Fitting a nanobody to a META domain

The nanobody covered a face of β-strands and adjoining loops on a META domain-containing protein from a Methanomassiliicoccales archaeon. On this surface, valine, isoleucine and methionine side chains lay among charged and polar ones. All structures and binding effects described here were computed, not measured.

Target: MNSNKSSLPVIDRIWSLEEMVLGKRTLKAEKGLFTLFLEVDGNARMRVDCNRAHGSYRLRKDSLSFGPLAATRAYCGGESLHDHFLQLIEATHSYKIQGDRLTLISLDGMLIFSPLG

Starting nanobody: QVQLQESGGGSVQPGGSLTLSCAASGYIENIFAMGWFRQAPGKENEGVAAILIDSGRTTYADSVKGRFTISRDNAKDTVYLRMNSLKPEDTAIYYCASFEYDPDTGRLESYWGQGTQVTVSS

Backbone model:
Amino acid sequence: MNSNKSSLPVIDRIWSLEEMVLGKRTLKAEKGLFTLFLEVDGNARMRVDCNRAHGSYRLRKDSLSFGPLAATRAYCGGESLHDHFLQLIEATHSYKIQGDRLTLISLDGMLIFSPLG
Amino acid sequence: QVQLQESGGGSVQPGGSLTLSCAASGYIENIFAMGWFRQAPGKENEGVAAILIDSGRTTYADSVKGRFTISRDNAKDTVYLRMNSLKPEDTAIYYCASFEYDPDTGRLESYWGQGTQVTVSS
Repeated sequence: MNSNKSSLPVIDRIWSLEEMVLGKRTLKAEKGLFTLFLEVDGNARMRVDCNRAHGSYRLRKDSLSFGPLAATRAYCGGESLHDHFLQLIEATHSYKIQGDRLTLISLDGMLIFSPLG
Repeated sequence: QVQLQESGGGSVQPGGSLTLSCAASGYIENIFAMGWFRQAPGKENEGVAAILIDSGRTTYADSVKGRFTISRDNAKDTVYLRMNSLKPEDTAIYYCASFEYDPDTGRLESYWGQGTQVTVSS
């Protein structure tokens, strides 16, 4: 099978959230406000608006899941996507990468990232 | 471009079975996932089951595991939801959805069917 575009590595790259899909709604995120970094050692580190989070991850050919997350607990404001982001991270069961887009997939919704920088 | 047509909804008694169908047509070659979602009156839309097109990997909401099965007919571009042991709380409008990347922009696009009613009552 021949791919039309080469895809960026998922691990060891800072990913910035572009969009969040919740049911039929699509919500946009400010660049850099929500980030994901999958360390080669199996630890995931995240910026979550005004907070930071980390936890283990498991990545295989077409699946991605996260273990329990430890996060700081500052209040980021009523308009923040903070809780939705964490919900979708914790619900993630698979992913798709195409070109410079990484999509985390769950039944609760999707998180669409692009490279930071 | 993608059109989704659900069928197979109806009324059944608790413990009954139904199979929903979702036929995809139009420009479907970029679809990477399809799924079933449901919405009961006064509740938020929730995911029920999904399937990745390339791998066939499936996932299910906890509330339906062991009772519902999602499957796909590759030759017909049709996705099914086999629902067994139905309960009153399964009553909802069930929607089929497909997800793809726009080949020009790389952005995620979703397409949704019109929904089919499933009613489980005595």

Residues are numbered sequentially along each chain, not by an antibody scheme. Every replacement was made in the binder, and each step started from and was compared with the best design so far, called the template.

1. L52→V in CDR2 came with Y101→W and L108→V in CDR3. L52 had grazed the target, Y101 had hydrogen-bonded to target T103 and the K96 backbone, and L108 had rested on target M110 and I112. Predicted binding improved, making this the template. W101 lay against target Q98 and R101, while V108 kept I112. The broader ring may have compensated for the lost hydrogen bonds, though no replacement was tested alone.

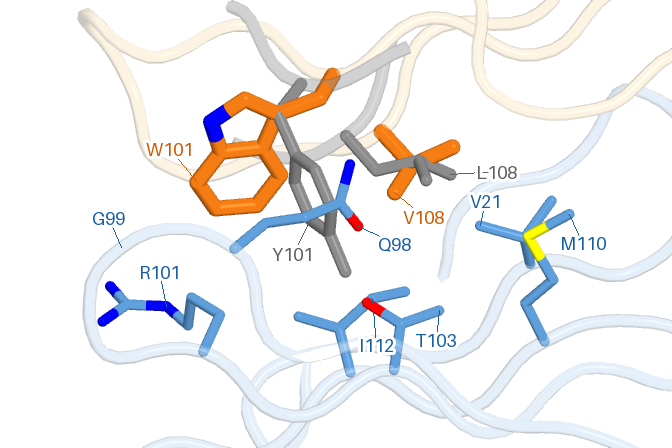
Y101→W and L108→V near target Q98, R101 and I112, with old side chains gray, new ones orange and target residues blue. Each close-up shows one of several predicted models, with close polar atoms joined by dashes; the text goes by what most predictions agree on, which may be fewer bonds.

2. F32→L removed a CDR1 ring that touched target K96, Q98, I105 and M110. Predicted affinity increased, and the replacement was kept. L32 retained only K96, but binder F99 reached target V21, and binder V108 formed a backbone hydrogen bond with target E19. The smaller side chain perhaps let CDR3 settle closer.

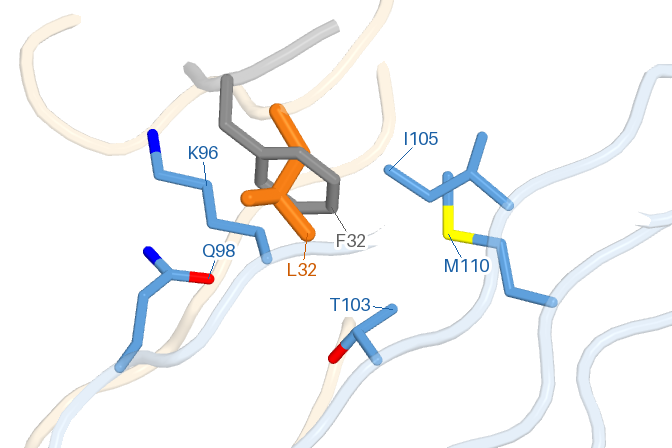
F32→L beside target K96, Q98, I105 and M110.

3. A33→Y enlarged a CDR1 residue that had only brushed target M110. This was predicted to be very harmful and was discarded. The tyrosine met target I105 and M110 and hydrogen-bonded to the S106 backbone, but binder V108 lost its bond to target E19. The rigid ring may have displaced neighboring parts of the interface.

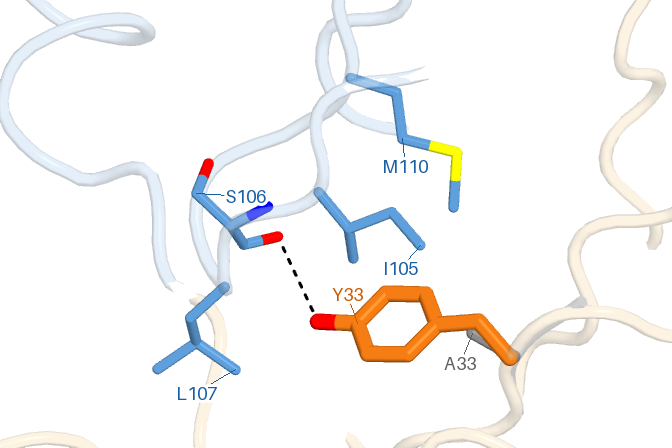
A33→Y beside target I105, S106 and M110.

4. T105→D and V108→R put charges into CDR3. T105 had skimmed target R101, and V108 had sat against target V21 and I112. Predicted affinity decreased sharply, so the template stood. No reliable pose emerged. A charge on that hydrophobic patch was a plausible cause, although the aspartate could have contributed.

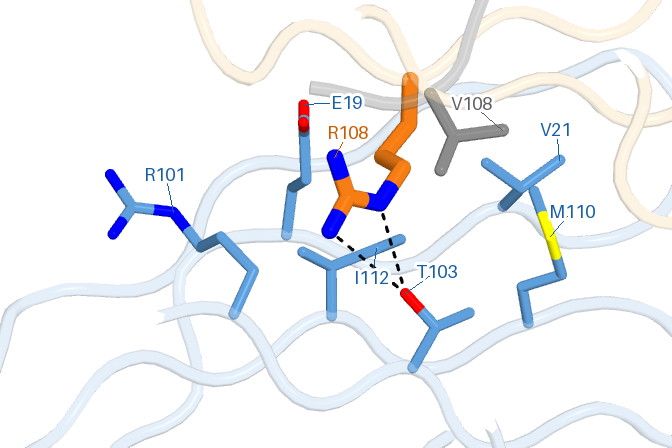
V108→R with target E19, V21, M110 and I112.

5. D54→E lengthened the CDR2 acid that formed a salt bridge with target K96. Predicted binding was essentially unchanged, and D54 stayed. Glutamate made the same bridge, suggesting that the flexible lysine could accommodate either length.

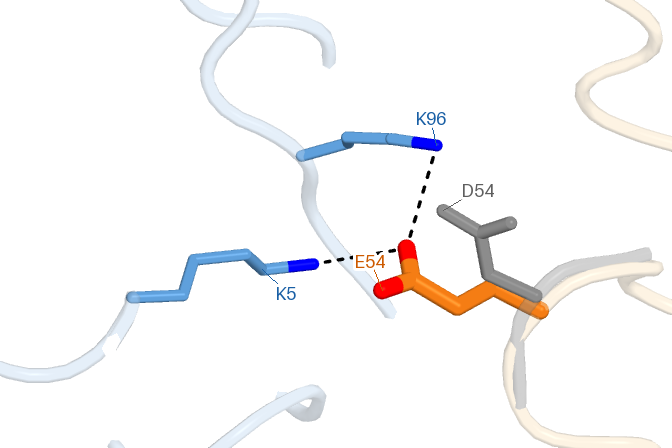
D54→E with target K5 and K96.

6. T59→L, W101→M and V108→F were tried together. The old residues had touched target H93, Q98, and the V21–I112 patch, respectively. The combination reduced predicted binding and was dropped. Each new side chain reached more of the target, but binder F99 left target V21, and backbone hydrogen bonds from binder positions 106 and 108 disappeared. The new shapes may have unseated CDR3.

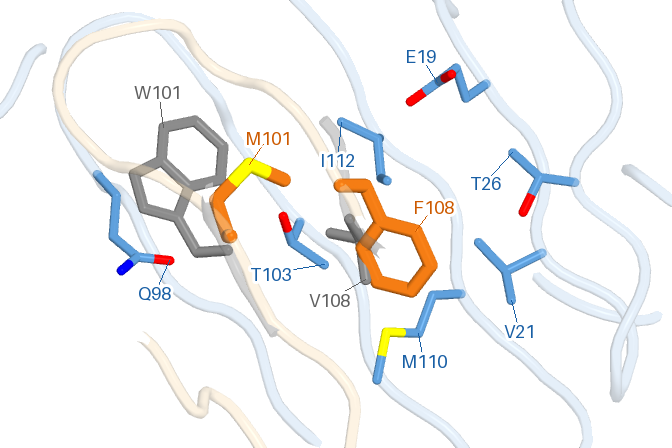
V108→F and W101→M among target V21, Q98, M110 and I112.

7. T59→R, F99→E and G106→N altered residues that had, in turn, contacted target H93, covered V21 and M110, and made a backbone hydrogen bond with R101. Predicted binding was greatly reduced, and none was kept. The complex could not be modelled with confidence. Placing an acid against hydrophobic side chains was a likely, but unisolated, cause.

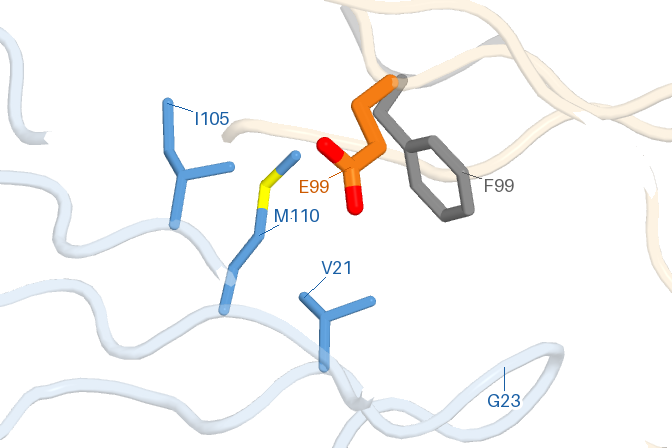
F99→E near target V21 and M110, with the variant laid onto the earlier design's pose.

8. E100→T and G106→K both fell in CDR3. E100 had no lasting target contact, while G106 had its backbone bond to target R101. The pair was predicted to be helpful and entered the template. K106 formed a salt bridge with target D100 and lay along R101 despite their like charges, while binder T100 made no stable contact. Either the lysine's reach or the removal of the glutamate could have helped.

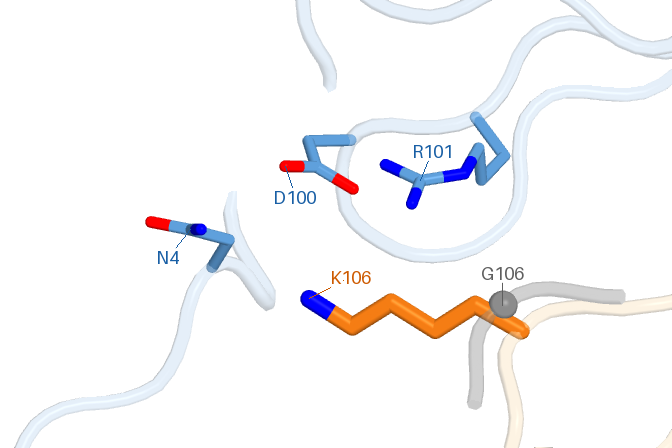
G106→K beside target D100 and R101.

9. V52→W put a large ring where valine had lightly touched target H93, S94 and I105. Predicted affinity fell steeply, and valine stayed. No dependable pose was found, suggesting that this position had too little room for tryptophan.

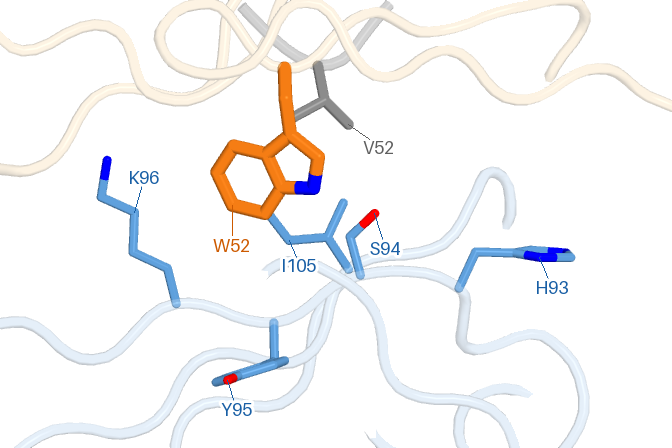
V52→W with target H93, S94 and I105.

10. S55→L, T59→Q and K106→R replaced a light touch on target D62, a contact with H93, and the lysine paired with D100. Predicted binding was reduced, leaving the template as it was. L55 leaned on target D62, Q59 hydrogen-bonded to the target L107 backbone, and R106 kept the salt bridge. These contacts did not explain the decline.

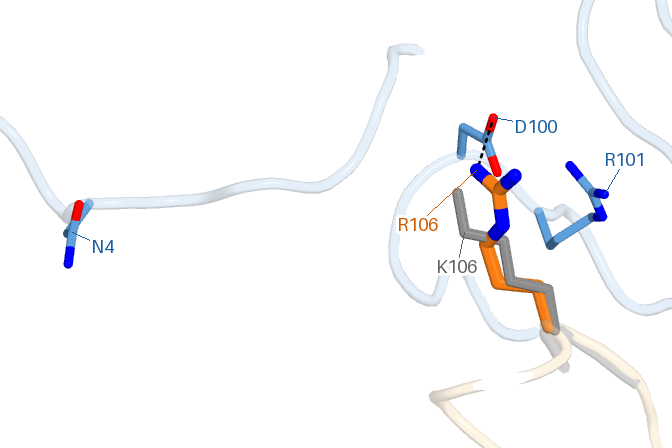
K106→R beside target D100 and R101.

11. S55→D and T59→V changed the CDR2 residues next to target D62 and H93. This pair was predicted to be harmful and was set aside. V59 still met target H93, but binder R57 no longer did, and D55 had no lasting contact. Repulsion from target D62 or the loss of the threonine hydroxyl may have been responsible.

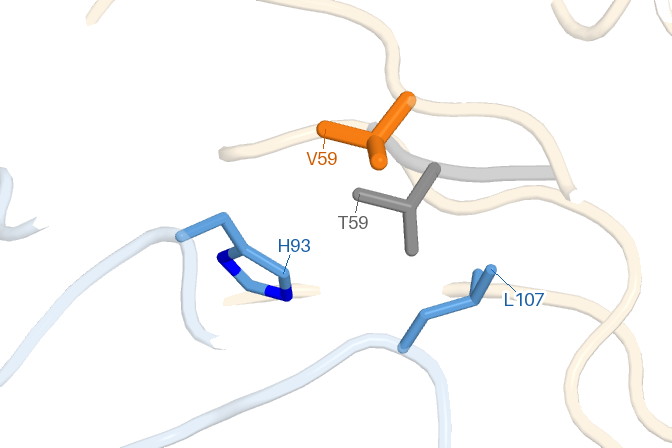
T59→V beside target H93 and L107.

12. F99→I exchanged the ring covering target V21 and M110 for a branched hydrophobic side chain. Predicted affinity decreased drastically, so F99 remained. The variant had no trustworthy pose. Hydrophobicity alone was apparently insufficient here, and side-chain shape probably mattered.

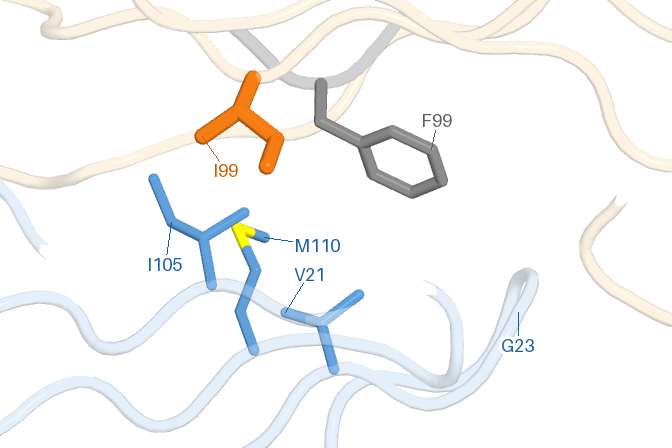
F99→I with target V21, I105 and M110.

13. S55→T, R57→I and K106→L altered residues touching target D62, H93, and the D100–R101 pair, respectively. The set was predicted to be harmless but offered no clear gain, and was not adopted. T55 met target D62, I57 made only glancing contacts, and L106 stayed on target R101 without a salt bridge. That bridge therefore seemed dispensable, unless the other replacements made up for it.

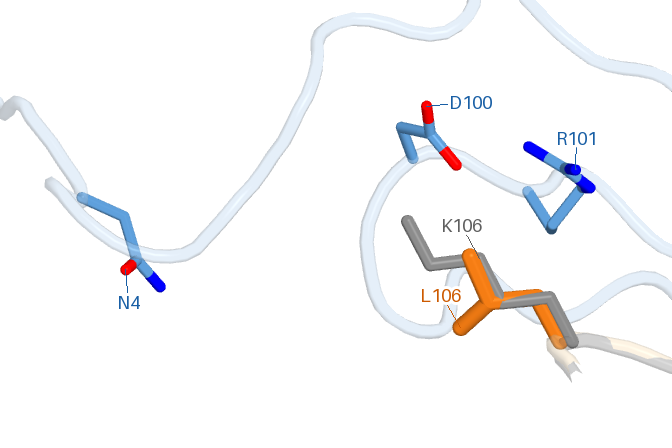
K106→L beside target D100 and R101.

14. S55→T, T59→P and F99→H changed residues facing target D62, H93, and the V21–M110 patch. Predicted affinity decreased, and the template was retained. H99 held target M110 but lost V21, and binder R57 came away from target H93. The smaller, more polar ring may have covered the patch poorly, or proline may have strained the backbone.

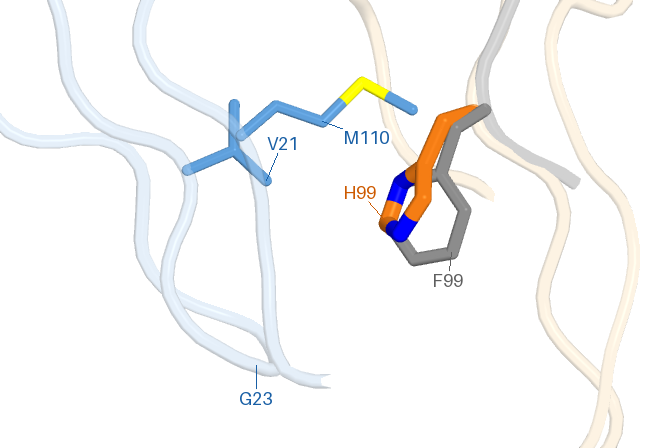
H99 and the original phenylalanine of F99→H near target V21 and M110.

15. W101→Q removed the ring lying on target Q98 and R101. On its own, it reduced predicted binding and was rejected. Glutamine only skimmed those residues, binder K106 lost its bridge to target D100, and binder V108 left target M110. Tryptophan probably both covered the target and braced CDR3.

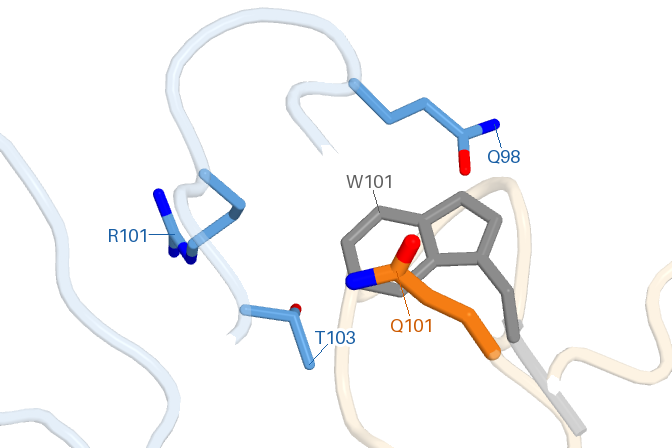
W101→Q beside target Q98, R101 and T103.

16. R57→E and F99→A replaced the arginine on target H93 and the ring on V21 and M110. Predicted binding was reduced, so neither was carried forward. The nanobody shifted, with E57 pairing with target R60 and A99 touching target I105, while the bridges to target K96 and D100 broke. The new charge pair or the missing ring could have driven the move.

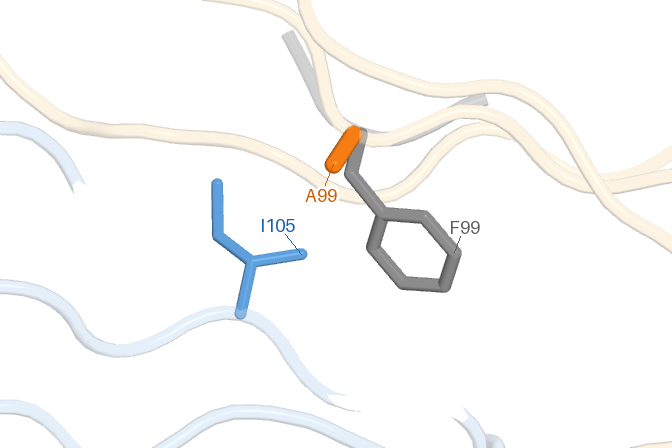
F99→A near target I105, with the old binder laid onto the new pose.

17. A33→Q, R57→I and E109→L were combined. A33 had brushed target M110, R57 had rested on target H93, and E109 had no stable contact. Predicted affinity increased, and all three were kept. Q33 met target I105 and hydrogen-bonded to the S106 backbone, I57 lay against target D62, and framework F37 reached target D108. L109 stayed clear of the target. Glutamine may have offered tyrosine's contacts from step 3 without its bulk, but its share of the gain was not isolated.

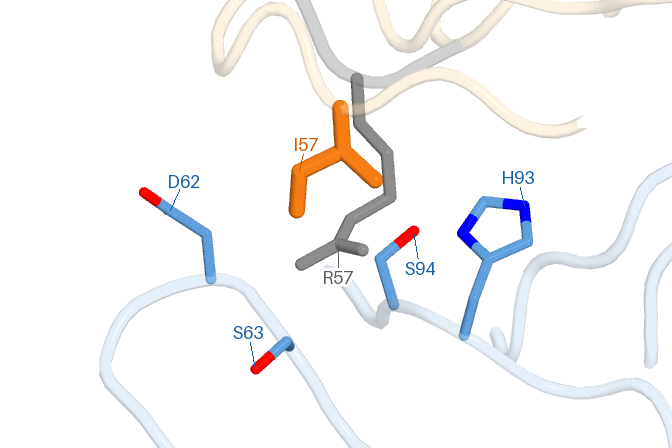
R57→I among target D62, S63, H93 and S94.

The design from step 17 was the best overall, with a confidently modelled interface and predicted binding far above that of the starting nanobody. It combined the replacements from steps 1, 2, 8 and 17.

Final nanobody: QVQLQESGGGSVQPGGSLTLSCAASGYIENILQMGWFRQAPGKENEGVAAIVIDSGITTYADSVKGRFTISRDNAKDTVYLRMNSLKPEDTAIYYCASFTWDPDTKRVLSYWGQGTQVTVSS

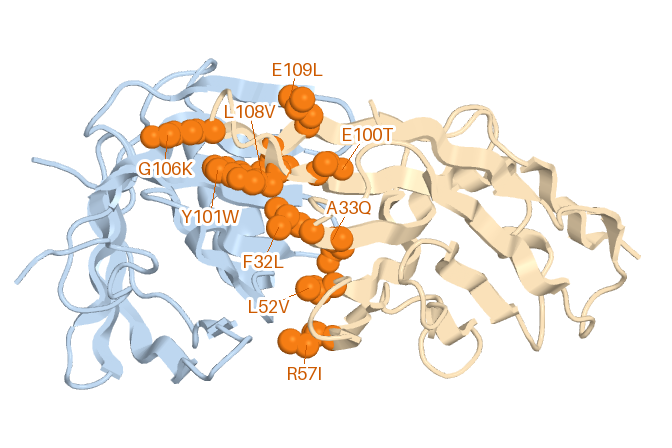
The whole final complex, with the target pale blue, the binder pale orange and side chains that differ from the start as orange spheres.

For this target, the predictions favored hydrophobic coverage of V21, M110 and I112 by binder F99 and a compact V108, with the broad ring of binder W101 over target Q98 and R101. Binder position 32 did better with leucine than phenylalanine, position 52 suited a small side chain, and position 33 accommodated a flexible polar one.

Around that core, the favored design paired an acid at binder position 54 with target K96, and binder R107, never varied, with target E19. A long side chain at binder position 106 lay along target R101, although its charge seemed optional. Binder T59 remained on target H93, and every combination that replaced it fared worse.

The predictions argued against large rings at binder positions 33 and 52, giving up the rings at 99 and 101, and, less directly, charges facing the hydrophobic patch. Extra contacts alone were a poor guide, since several variants gained them while predicted binding fell.